# Side-chain changes in an antibody Fv against a Flavobacteriaceae recombinase domain-containing protein

Target sequence: MKKLLRRDYIADVQRKLAVAGVTSRKGTPYSDKMISHVFNGRYQNPRIEKAILDVYLERKKAAEKDLKYKNKVLGIGTED

Starting Fv sequence: VH: QVQLQQWGAGLLKPSETLSLTCGVYGESLRYQLWSWVRQPPGKRLEWIGEINDFGETNYHPSLKSRVTISLDMSKNQFSLNLTSVTAADTAVYFCARIGILYTGGESPWGQGTLVTVSS VL: DIQMTQSPSFVSASVGDRVTITCRASQGISIKMAWYQQKPGKAPKLVIYAAENLQSGVPSRFSGSGSGTEFTLTISSLQPEDFATYYCQHFVYGPSFGQGTKLEIK

Folding the sequences together gives this model.
Amino acid sequence: MKKLLRRDYIADVQRKLAVAGVTSRKGTPYSDKMISHVFNGRYQNPRIEKAILDVYLERKKAAEKDLKYKNKVLGIGTED
Amino acid sequence: QVQLQQWGAGLLKPSETLSLTCGVYGESLRYQLWSWVRQPPGKRLEWIGEINDFGETNYHPSLKSRVTISLDMSKNQFSLNLTSVTAADTAVYFCARIGILYTGGESPWGQGTLVTVSS
Amino acid sequence: DIQMTQSPSFVSASVGDRVTITCRASQGISIKMAWYQQKPGKAPKLVIYAAENLQSGVPSRFSGSGSGTEFTLTISSLQPEDFATYYCQHFVYGPSFGQGTKLEIK
């Protein structure tokens, strides 16, 4: 999970939260620090945790798709 | 390093109130969700509810009318009250930190308390 | 109300065997589920979170897979300490657990 969710994941999580209308108790967006704290297990927030999982799954699917494309295009293991 | 210890009375009569307390050691209650789960003898685990550090709760719908979970920030403890108990409430009760992500966190559980409601 | 149904209810197996346990959700839950191990008289212990992510301190012989409605827990080579009851759990509308799978020594 950590490899797919490097530093740039916070912007993707913020987009997920914005689309879902998820805000703090005051109606403001959660801070980048809040998202980082939730990812690192310092805070629990189920709505942020679910958004992090959604980003993780998207990146995992994208990585799998890219690997399949490279294997097809590069011809690795096709000469058998 | 986070430890949960729980205590409370284990033998109740029908109509009494179940009252359990969970002490959290090695970490503050702040910023986390704290849960109660029960397991009737020979049956599945049943989530009871949770509380955050603001005192906001979420309860299982079948128990919502009888359940209260509360915090004591000064003692670093949280508690469970279940009113109007019957024999169907006989179970081992656990306190726990239950979450969706564990990339930087632990999943500590209390030792369990057997609560028996006499019939 | 999302129900988690495990199969089989019992597994009888020997040390060294490969075991697969299945959990099916009544609705799509993405990867928002976990696997727990419970021994008699003990609290459950987290094994797998987010369908396939191994919890810290859990042996690499444990693995999880699945998304949507079907999930599996696999133990590649059973050890004596692996004989326990295993539960799946979802997180969509408050946590809910499957009925359990008891793994016994043959």

The target is a recombinase domain-containing protein from Flavobacteriaceae, or possibly one domain of it. The heavy chain meets the target's G41–Q44 loop, the helices on either side, and R25. The light chain lies along the target helix from K50 to K60, and both chains reach target M1. Residues are numbered sequentially along each chain, not by an antibody scheme. All structures and effects on binding are computed predictions, not measurements. Each trial alters the working design, the best one so far.

## Heavy-chain contacts with the target loops

Trial 1 makes heavy-chain Q32F+G104N. Q32, in CDR-H1, hydrogen-bonds to the backbone of target G41 and R42 and rests against Q44, while G104, in CDR-H3, only grazes target F39–G41. Due to this pair, the predicted interaction is reinforced, and both changes are kept. F32 lies against target R42 and Q44, and N104 hydrogen-bonds to the target G41 backbone. The ring may cover the loop while the amide replaces a lost polar contact, but neither change can be credited alone.

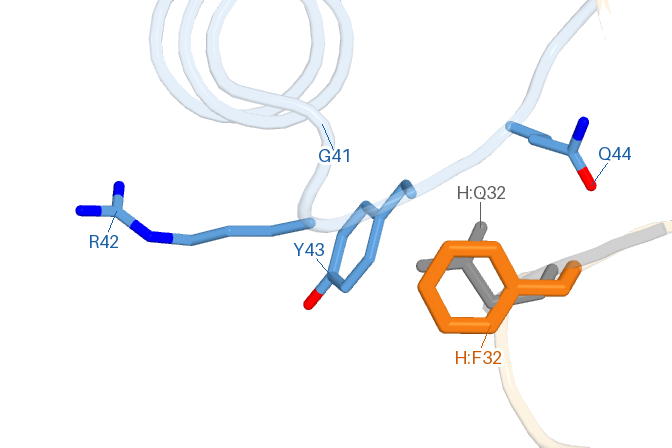
Heavy-chain Q32F, with the old side chain in gray, the new one in orange and target G41, R42, Y43 and Q44 in blue. Only one of the repeated predictions is pictured each time, with dashes for its possible hydrogen bonds; the text counts only contacts that most of the models share.

Trial 2 makes heavy-chain F54E, replacing a CDR-H2 ring that leans on target R25. With F54E in place, the binder is predicted to match the working design, which stays as it is. The glutamate forms a salt bridge with target R25, apparently an even trade for the ring contact.

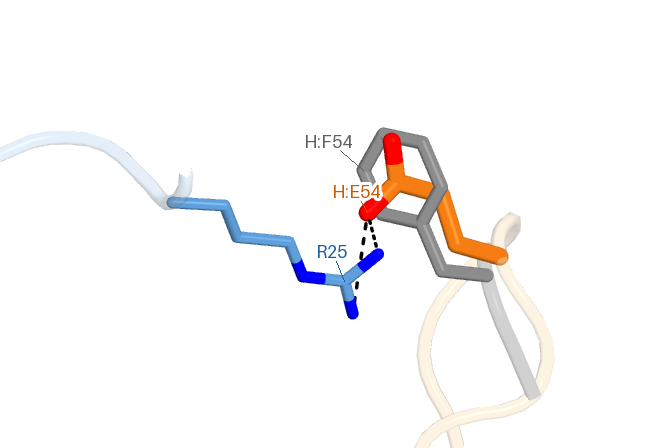
Heavy-chain F54E beside target R25.

Trial 3 makes heavy-chain Y31E. The CDR-H1 tyrosine lies against target Y43 and shares a backbone hydrogen bond with target Q44. Predicted binding is greatly worsened, and the change is dropped. E31 retains both contacts, but heavy-chain N104 shifts from target G41 to K2 and N40. The loop may be held less well, although the contacts do not clearly explain so large a loss.

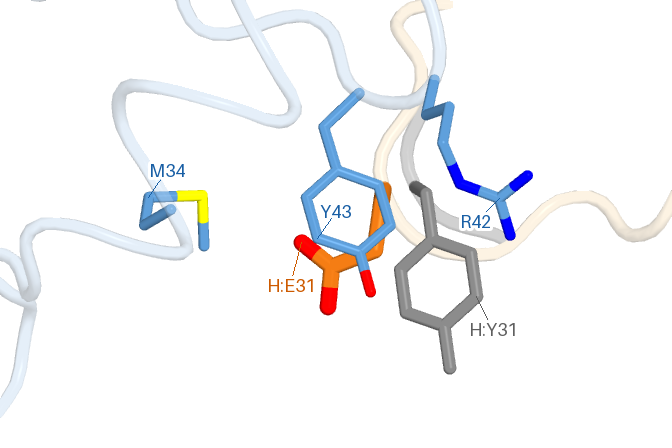
Heavy-chain Y31E with target M34, R42 and Y43.

## The helix face around target L53 and the neighboring loops

Trial 4 makes light-chain A50K, at a CDR-L2 alanine that touches target L53. With A50K, the binder is predicted to bind far less tightly, so alanine stays. The variant has no reliable modelled pose. A long, charged side chain probably fits poorly where a methyl group meets a leucine.

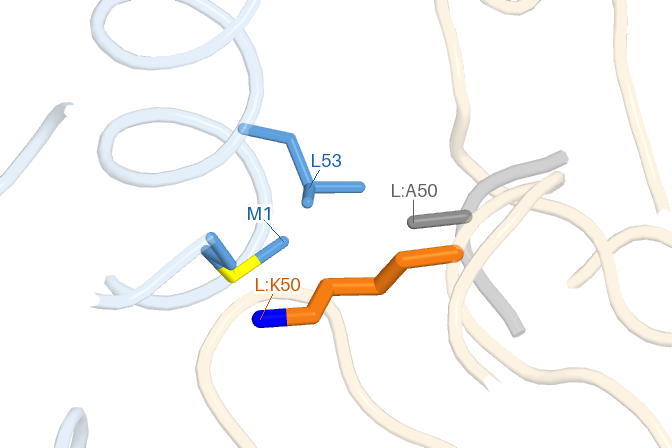
Light-chain A50K, laid onto the earlier design's pose, with target M1 and L53.

Trial 5 makes heavy-chain L101A. This CDR-H3 leucine sits among target M1, E49, I52 and L53, and its backbone hydrogen-bonds to target E49. With L101A, the modelled complex seems much more loosely bound, and the change is rejected. Alanine keeps the hydrogen bond but loses the packing, which suggests that filling this largely nonpolar pocket matters.

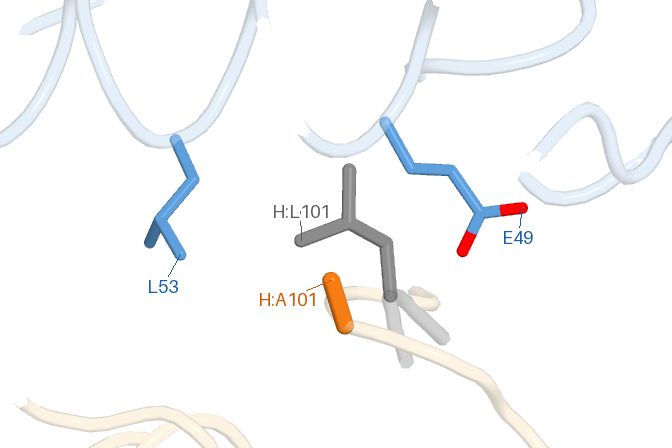
Heavy-chain L101A with target E49 and L53, the old binder laid onto the new pose.

Trial 6 makes heavy-chain F32M, replacing the ring that covers target R42 and Q44. Due to F32M, the predicted interaction is undermined, and phenylalanine is retained. Methionine touches the same residues and also target Y43, while heavy-chain N104 leaves target G41. A flat, rigid ring may seat this loop better than a flexible chain, even one that reaches more residues.

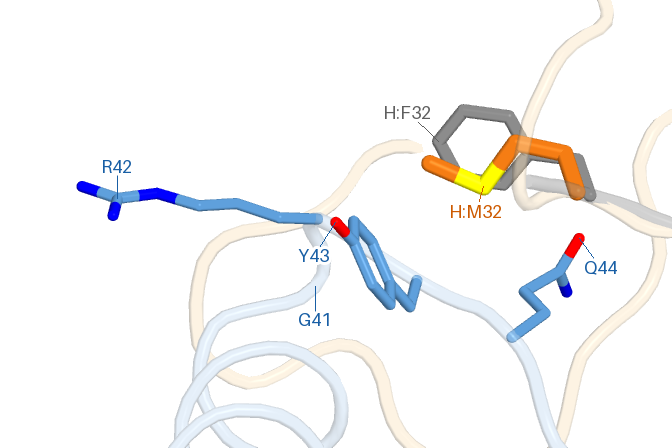
Heavy-chain F32M with target G41, R42, Y43 and Q44.

Trial 7 makes heavy-chain F54M + light-chain V92K. F54 contacts target R25, and the backbone of V92, in CDR-L3, hydrogen-bonds to target K50. With both in place, the binder is expected to match the working design, and neither is adopted. M54 still meets target R25, but K92 finds no stable partner, and light-chain F91 also loses its backbone bond to target K50. These CDR-L3 bonds may contribute little.

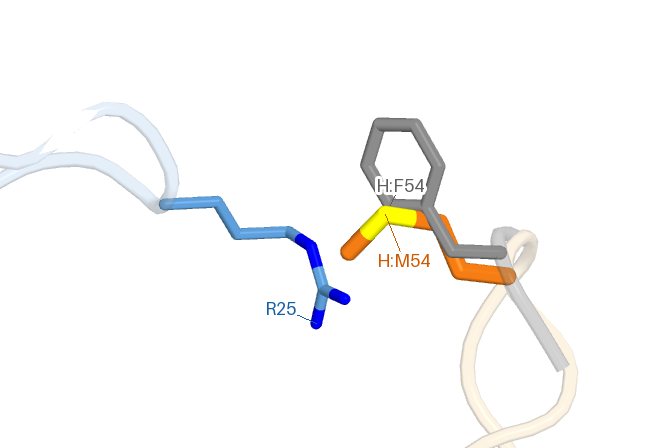
Heavy-chain F54M beside target R25.

Trial 8 makes heavy-chain L101E, at the leucine surrounded by target M1, E49, I52 and L53. Computed binding is sharply worsened, and leucine stays. No dependable pose emerges, so the new contacts are unknown. A carboxylate would plausibly be costly to bury beside nonpolar side chains and the like charge of target E49.

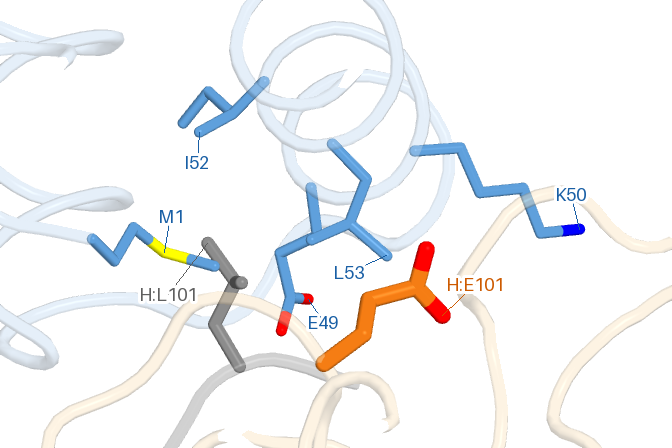
Heavy-chain L101E, laid onto the earlier design's pose, with target M1, E49, K50, I52 and L53.

## The target's N terminus, R25 and the CDR-H3 site

Trial 9 makes light-chain N53F, at a CDR-L2 asparagine that touches target M1. With N53F, the modelled complex seems more tightly bound, and the change joins the working design. The ring spans target M1 and Y56, and light-chain E52 now also rests against target Y56. Both target side chains offer nonpolar surface, which phenylalanine probably covers better than a small amide does.

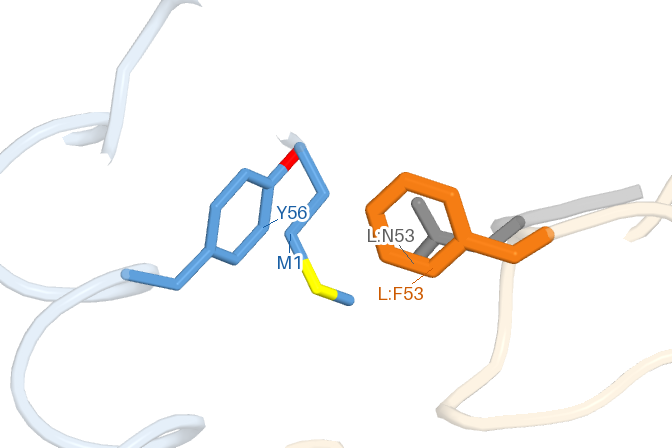
Light-chain N53F with target M1 and Y56.

Trial 10 makes heavy-chain F54M alone, again replacing the ring against target R25. The predicted interaction is undisturbed by F54M, which is not carried forward. Methionine keeps that contact. Since aromatic, acidic and flexible nonpolar residues fare alike, target R25 seems undemanding about its partner here.

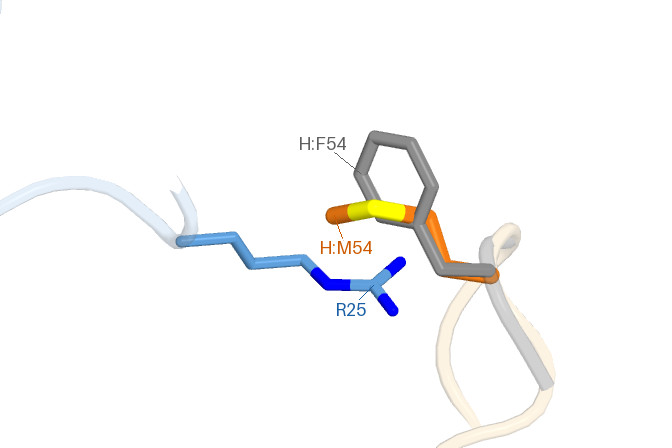
Heavy-chain F54M with target R25.

Trial 11 makes heavy-chain L101F, in the pocket lined by target M1, E49, I52 and L53. With L101F in place, the binder is predicted to underperform the working design by a wide margin, and the change is dropped. The ring reaches the same residues, but heavy-chain positions 100 and 101 both lose their backbone hydrogen bonds to target E49. The extra bulk probably displaces CDR-H3, so hydrophobicity alone seems insufficient.

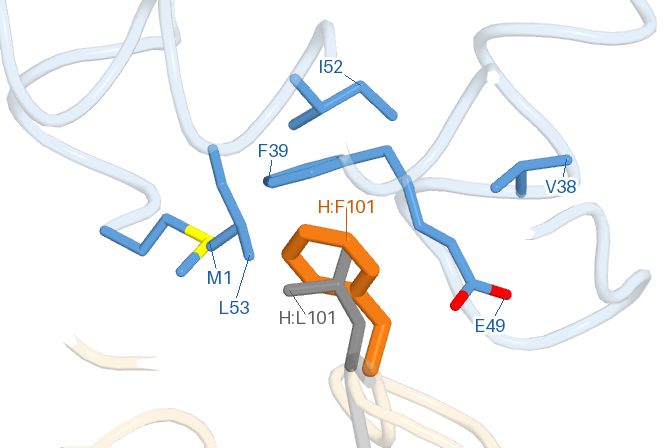
Heavy-chain L101F with target M1, V38, F39, E49, I52 and L53.

Trial 12 makes heavy-chain F32W+T103I. F32 covers target R42 and Q44, while T103 hydrogen-bonds to the backbone of target F39 and G41. With this pair, the binder is expected to bind far less tightly, and both changes are rejected. W32 contacts only target Q44. I103 touches target M1, K2 and F39 but has no hydroxyl to bond with, and heavy-chain N104 loses its bond to target G41. Lost polar contacts, an oversized ring or both could be responsible.

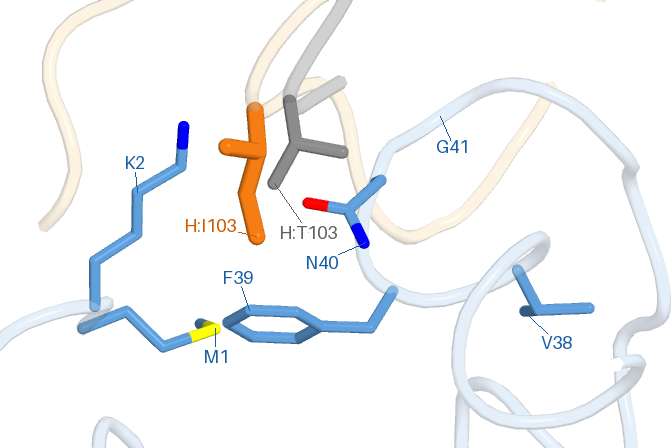
Heavy-chain T103I with target M1, K2, V38, F39, N40 and G41.

Trial 13 makes heavy-chain L101T, replacing the leucine that contacts target M1, E49, I52 and L53. With L101T, the modelled complex seems far more loosely bound, so leucine remains. Like alanine, threonine keeps only the backbone bond to target E49. It is probably too short and polar to fill the pocket.

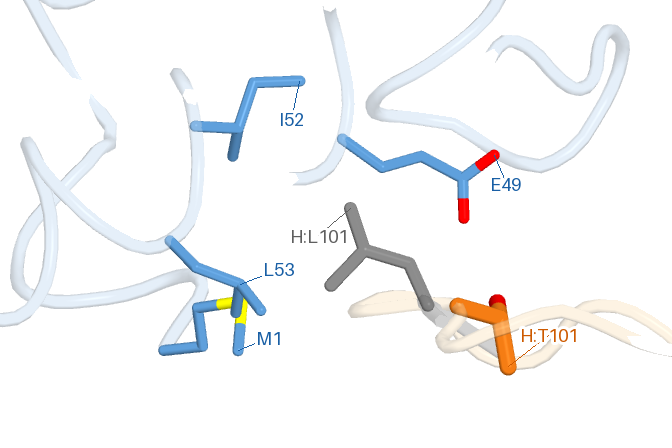
Heavy-chain L101T with target M1, E49, I52 and L53.

## CDR-L1, CDR-H1 and the light-chain framework

Trial 14 makes light-chain I31L, at a CDR-L1 residue lying against target Y56. The predicted interaction is undisturbed by I31L, and isoleucine stays. Leucine reaches target L57 as well as Y56, but either branched shape appears adequate on this nonpolar stretch of helix.

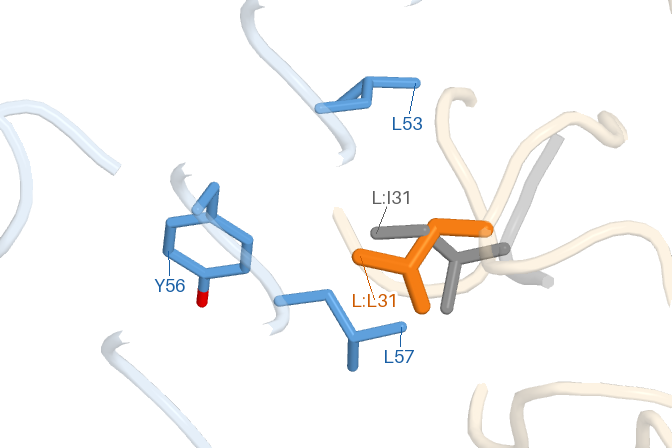
Light-chain I31L with target L53, Y56 and L57.

Trial 15 makes heavy-chain Y31K+L33V. Y31 contacts target Y43, L33 contacts target Q44 and P46, and both hydrogen-bond to target Q44 through their backbones. With the pair in place, the binder is predicted to match the working design, which is left unchanged. K31 and V33 preserve all these contacts. Lysine's long aliphatic stem may stand in for the ring in a way that the shorter, acidic glutamate cannot.

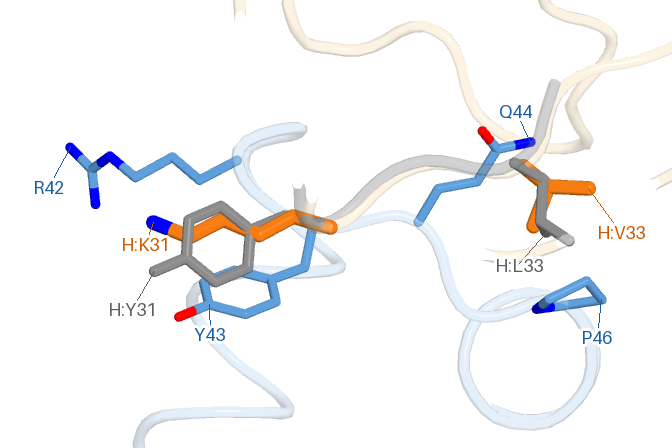
Heavy-chain Y31K+L33V with target R42, Y43, Q44 and P46.

Trial 16 makes light-chain K32Y. The CDR-L1 lysine lies against target K50 and forms a salt bridge with target D54. Predicted binding is improved, and K32Y enters the working design. Tyrosine hydrogen-bonds to target D54 and covers target K50 and L53, while heavy-chain I100 loses contact with target L53. The gain may come from keeping a polar partner for the aspartate while adding nonpolar contact and removing a positive charge beside target K50.

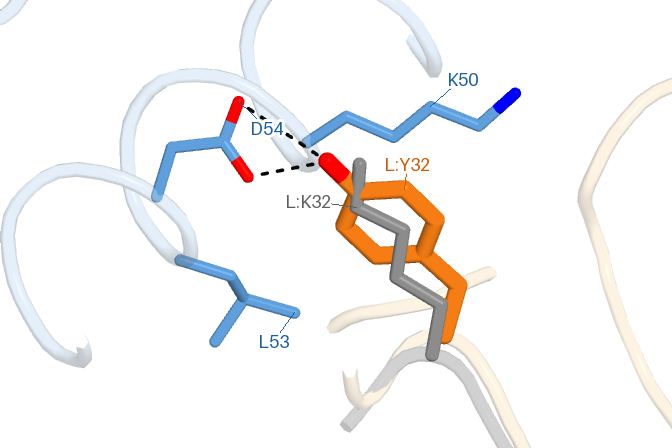
Light-chain K32Y with target K50, L53 and D54.

Trial 17 makes heavy-chain Y31F, at the tyrosine that meets target Y43 and the target Q44 backbone. With Y31F, the binder is expected to bind just as tightly, and tyrosine is retained. Both contacts persist, suggesting that the hydroxyl is dispensable.

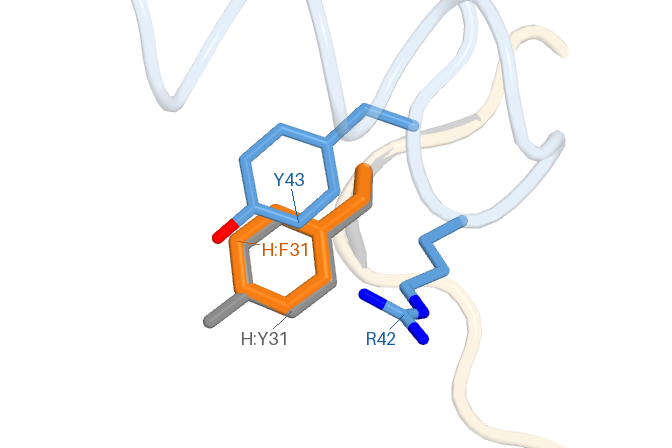
Heavy-chain Y31F with target R42 and Y43.

Trial 18 makes light-chain Y49L, at a framework tyrosine that only brushes target M1. With Y49L, the modelled complex seems more loosely bound, and the change is dropped. Leucine makes no lasting target contact. Heavy-chain T103 also loses its bonds to target F39 and G41, and heavy-chain I100 exchanges target P46 for L53. The tyrosine may therefore act indirectly, by supporting CDR-H3.

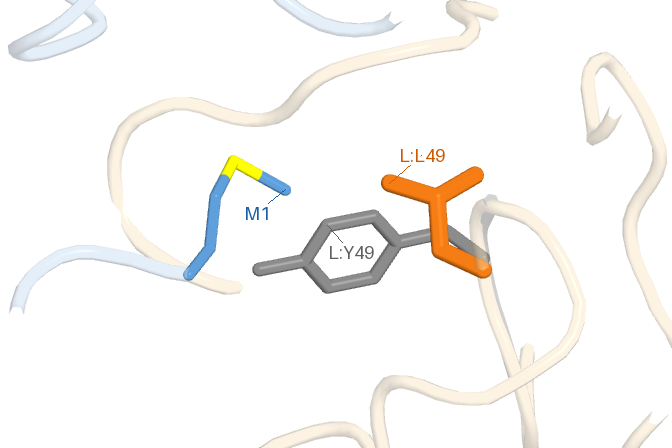
Light-chain Y49L beside target M1.

## The whole interface

The best design carries heavy-chain Q32F+G104N and light-chain K32Y+N53F. It is predicted to bind far better than the starting Fv, and its interface is modelled with confidence.

Final Fv sequence: VH: QVQLQQWGAGLLKPSETLSLTCGVYGESLRYFLWSWVRQPPGKRLEWIGEINDFGETNYHPSLKSRVTISLDMSKNQFSLNLTSVTAADTAVYFCARIGILYTNGESPWGQGTLVTVSS VL: DIQMTQSPSFVSASVGDRVTITCRASQGISIYMAWYQQKPGKAPKLVIYAAEFLQSGVPSRFSGSGSGTEFTLTISSLQPEDFATYYCQHFVYGPSFGQGTKLEIK

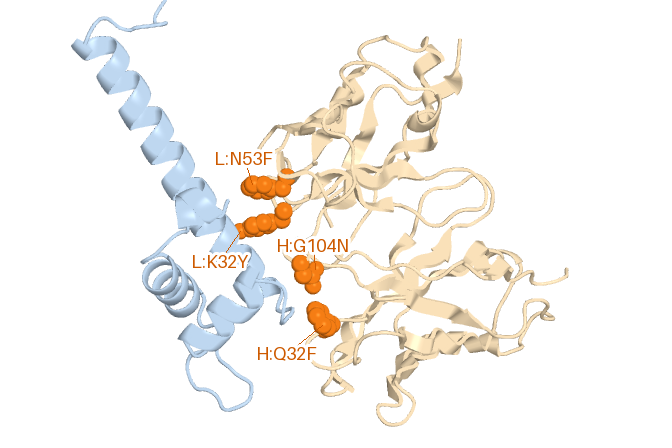
The final complex, with the target in pale blue, the binder in pale orange and side chains that differ from the start as orange spheres.

Along the target helix, the predictions favor closely fitted nonpolar side chains. The clearest preference is for leucine at heavy-chain 101, against target M1, I52 and L53, with the CDR-H3 backbone bonded to target E49. On the light chain, they favor alanine over lysine at 50, phenylalanine at 53 to span target M1 and Y56, and tyrosine at 32 to combine packing with a hydrogen bond to target D54.

At the target's G41–Q44 loop, the predictions favor heavy-chain F32 together with the small polar residues T103 and N104, which bond to the target backbone. Heavy-chain 54 accepts varied chemistry, and light-chain 31 takes isoleucine or leucine. Heavy-chain 31 takes tyrosine, phenylalanine or, at least alongside L33V, lysine.

The predictions disfavor smaller, aromatic or acidic replacements for heavy-chain L101, as well as heavy-chain Y31E, F32M and the F32W+T103I pair. They also argue against exchanging the light-chain Y49 ring for leucine, even though it has little direct contact with the target.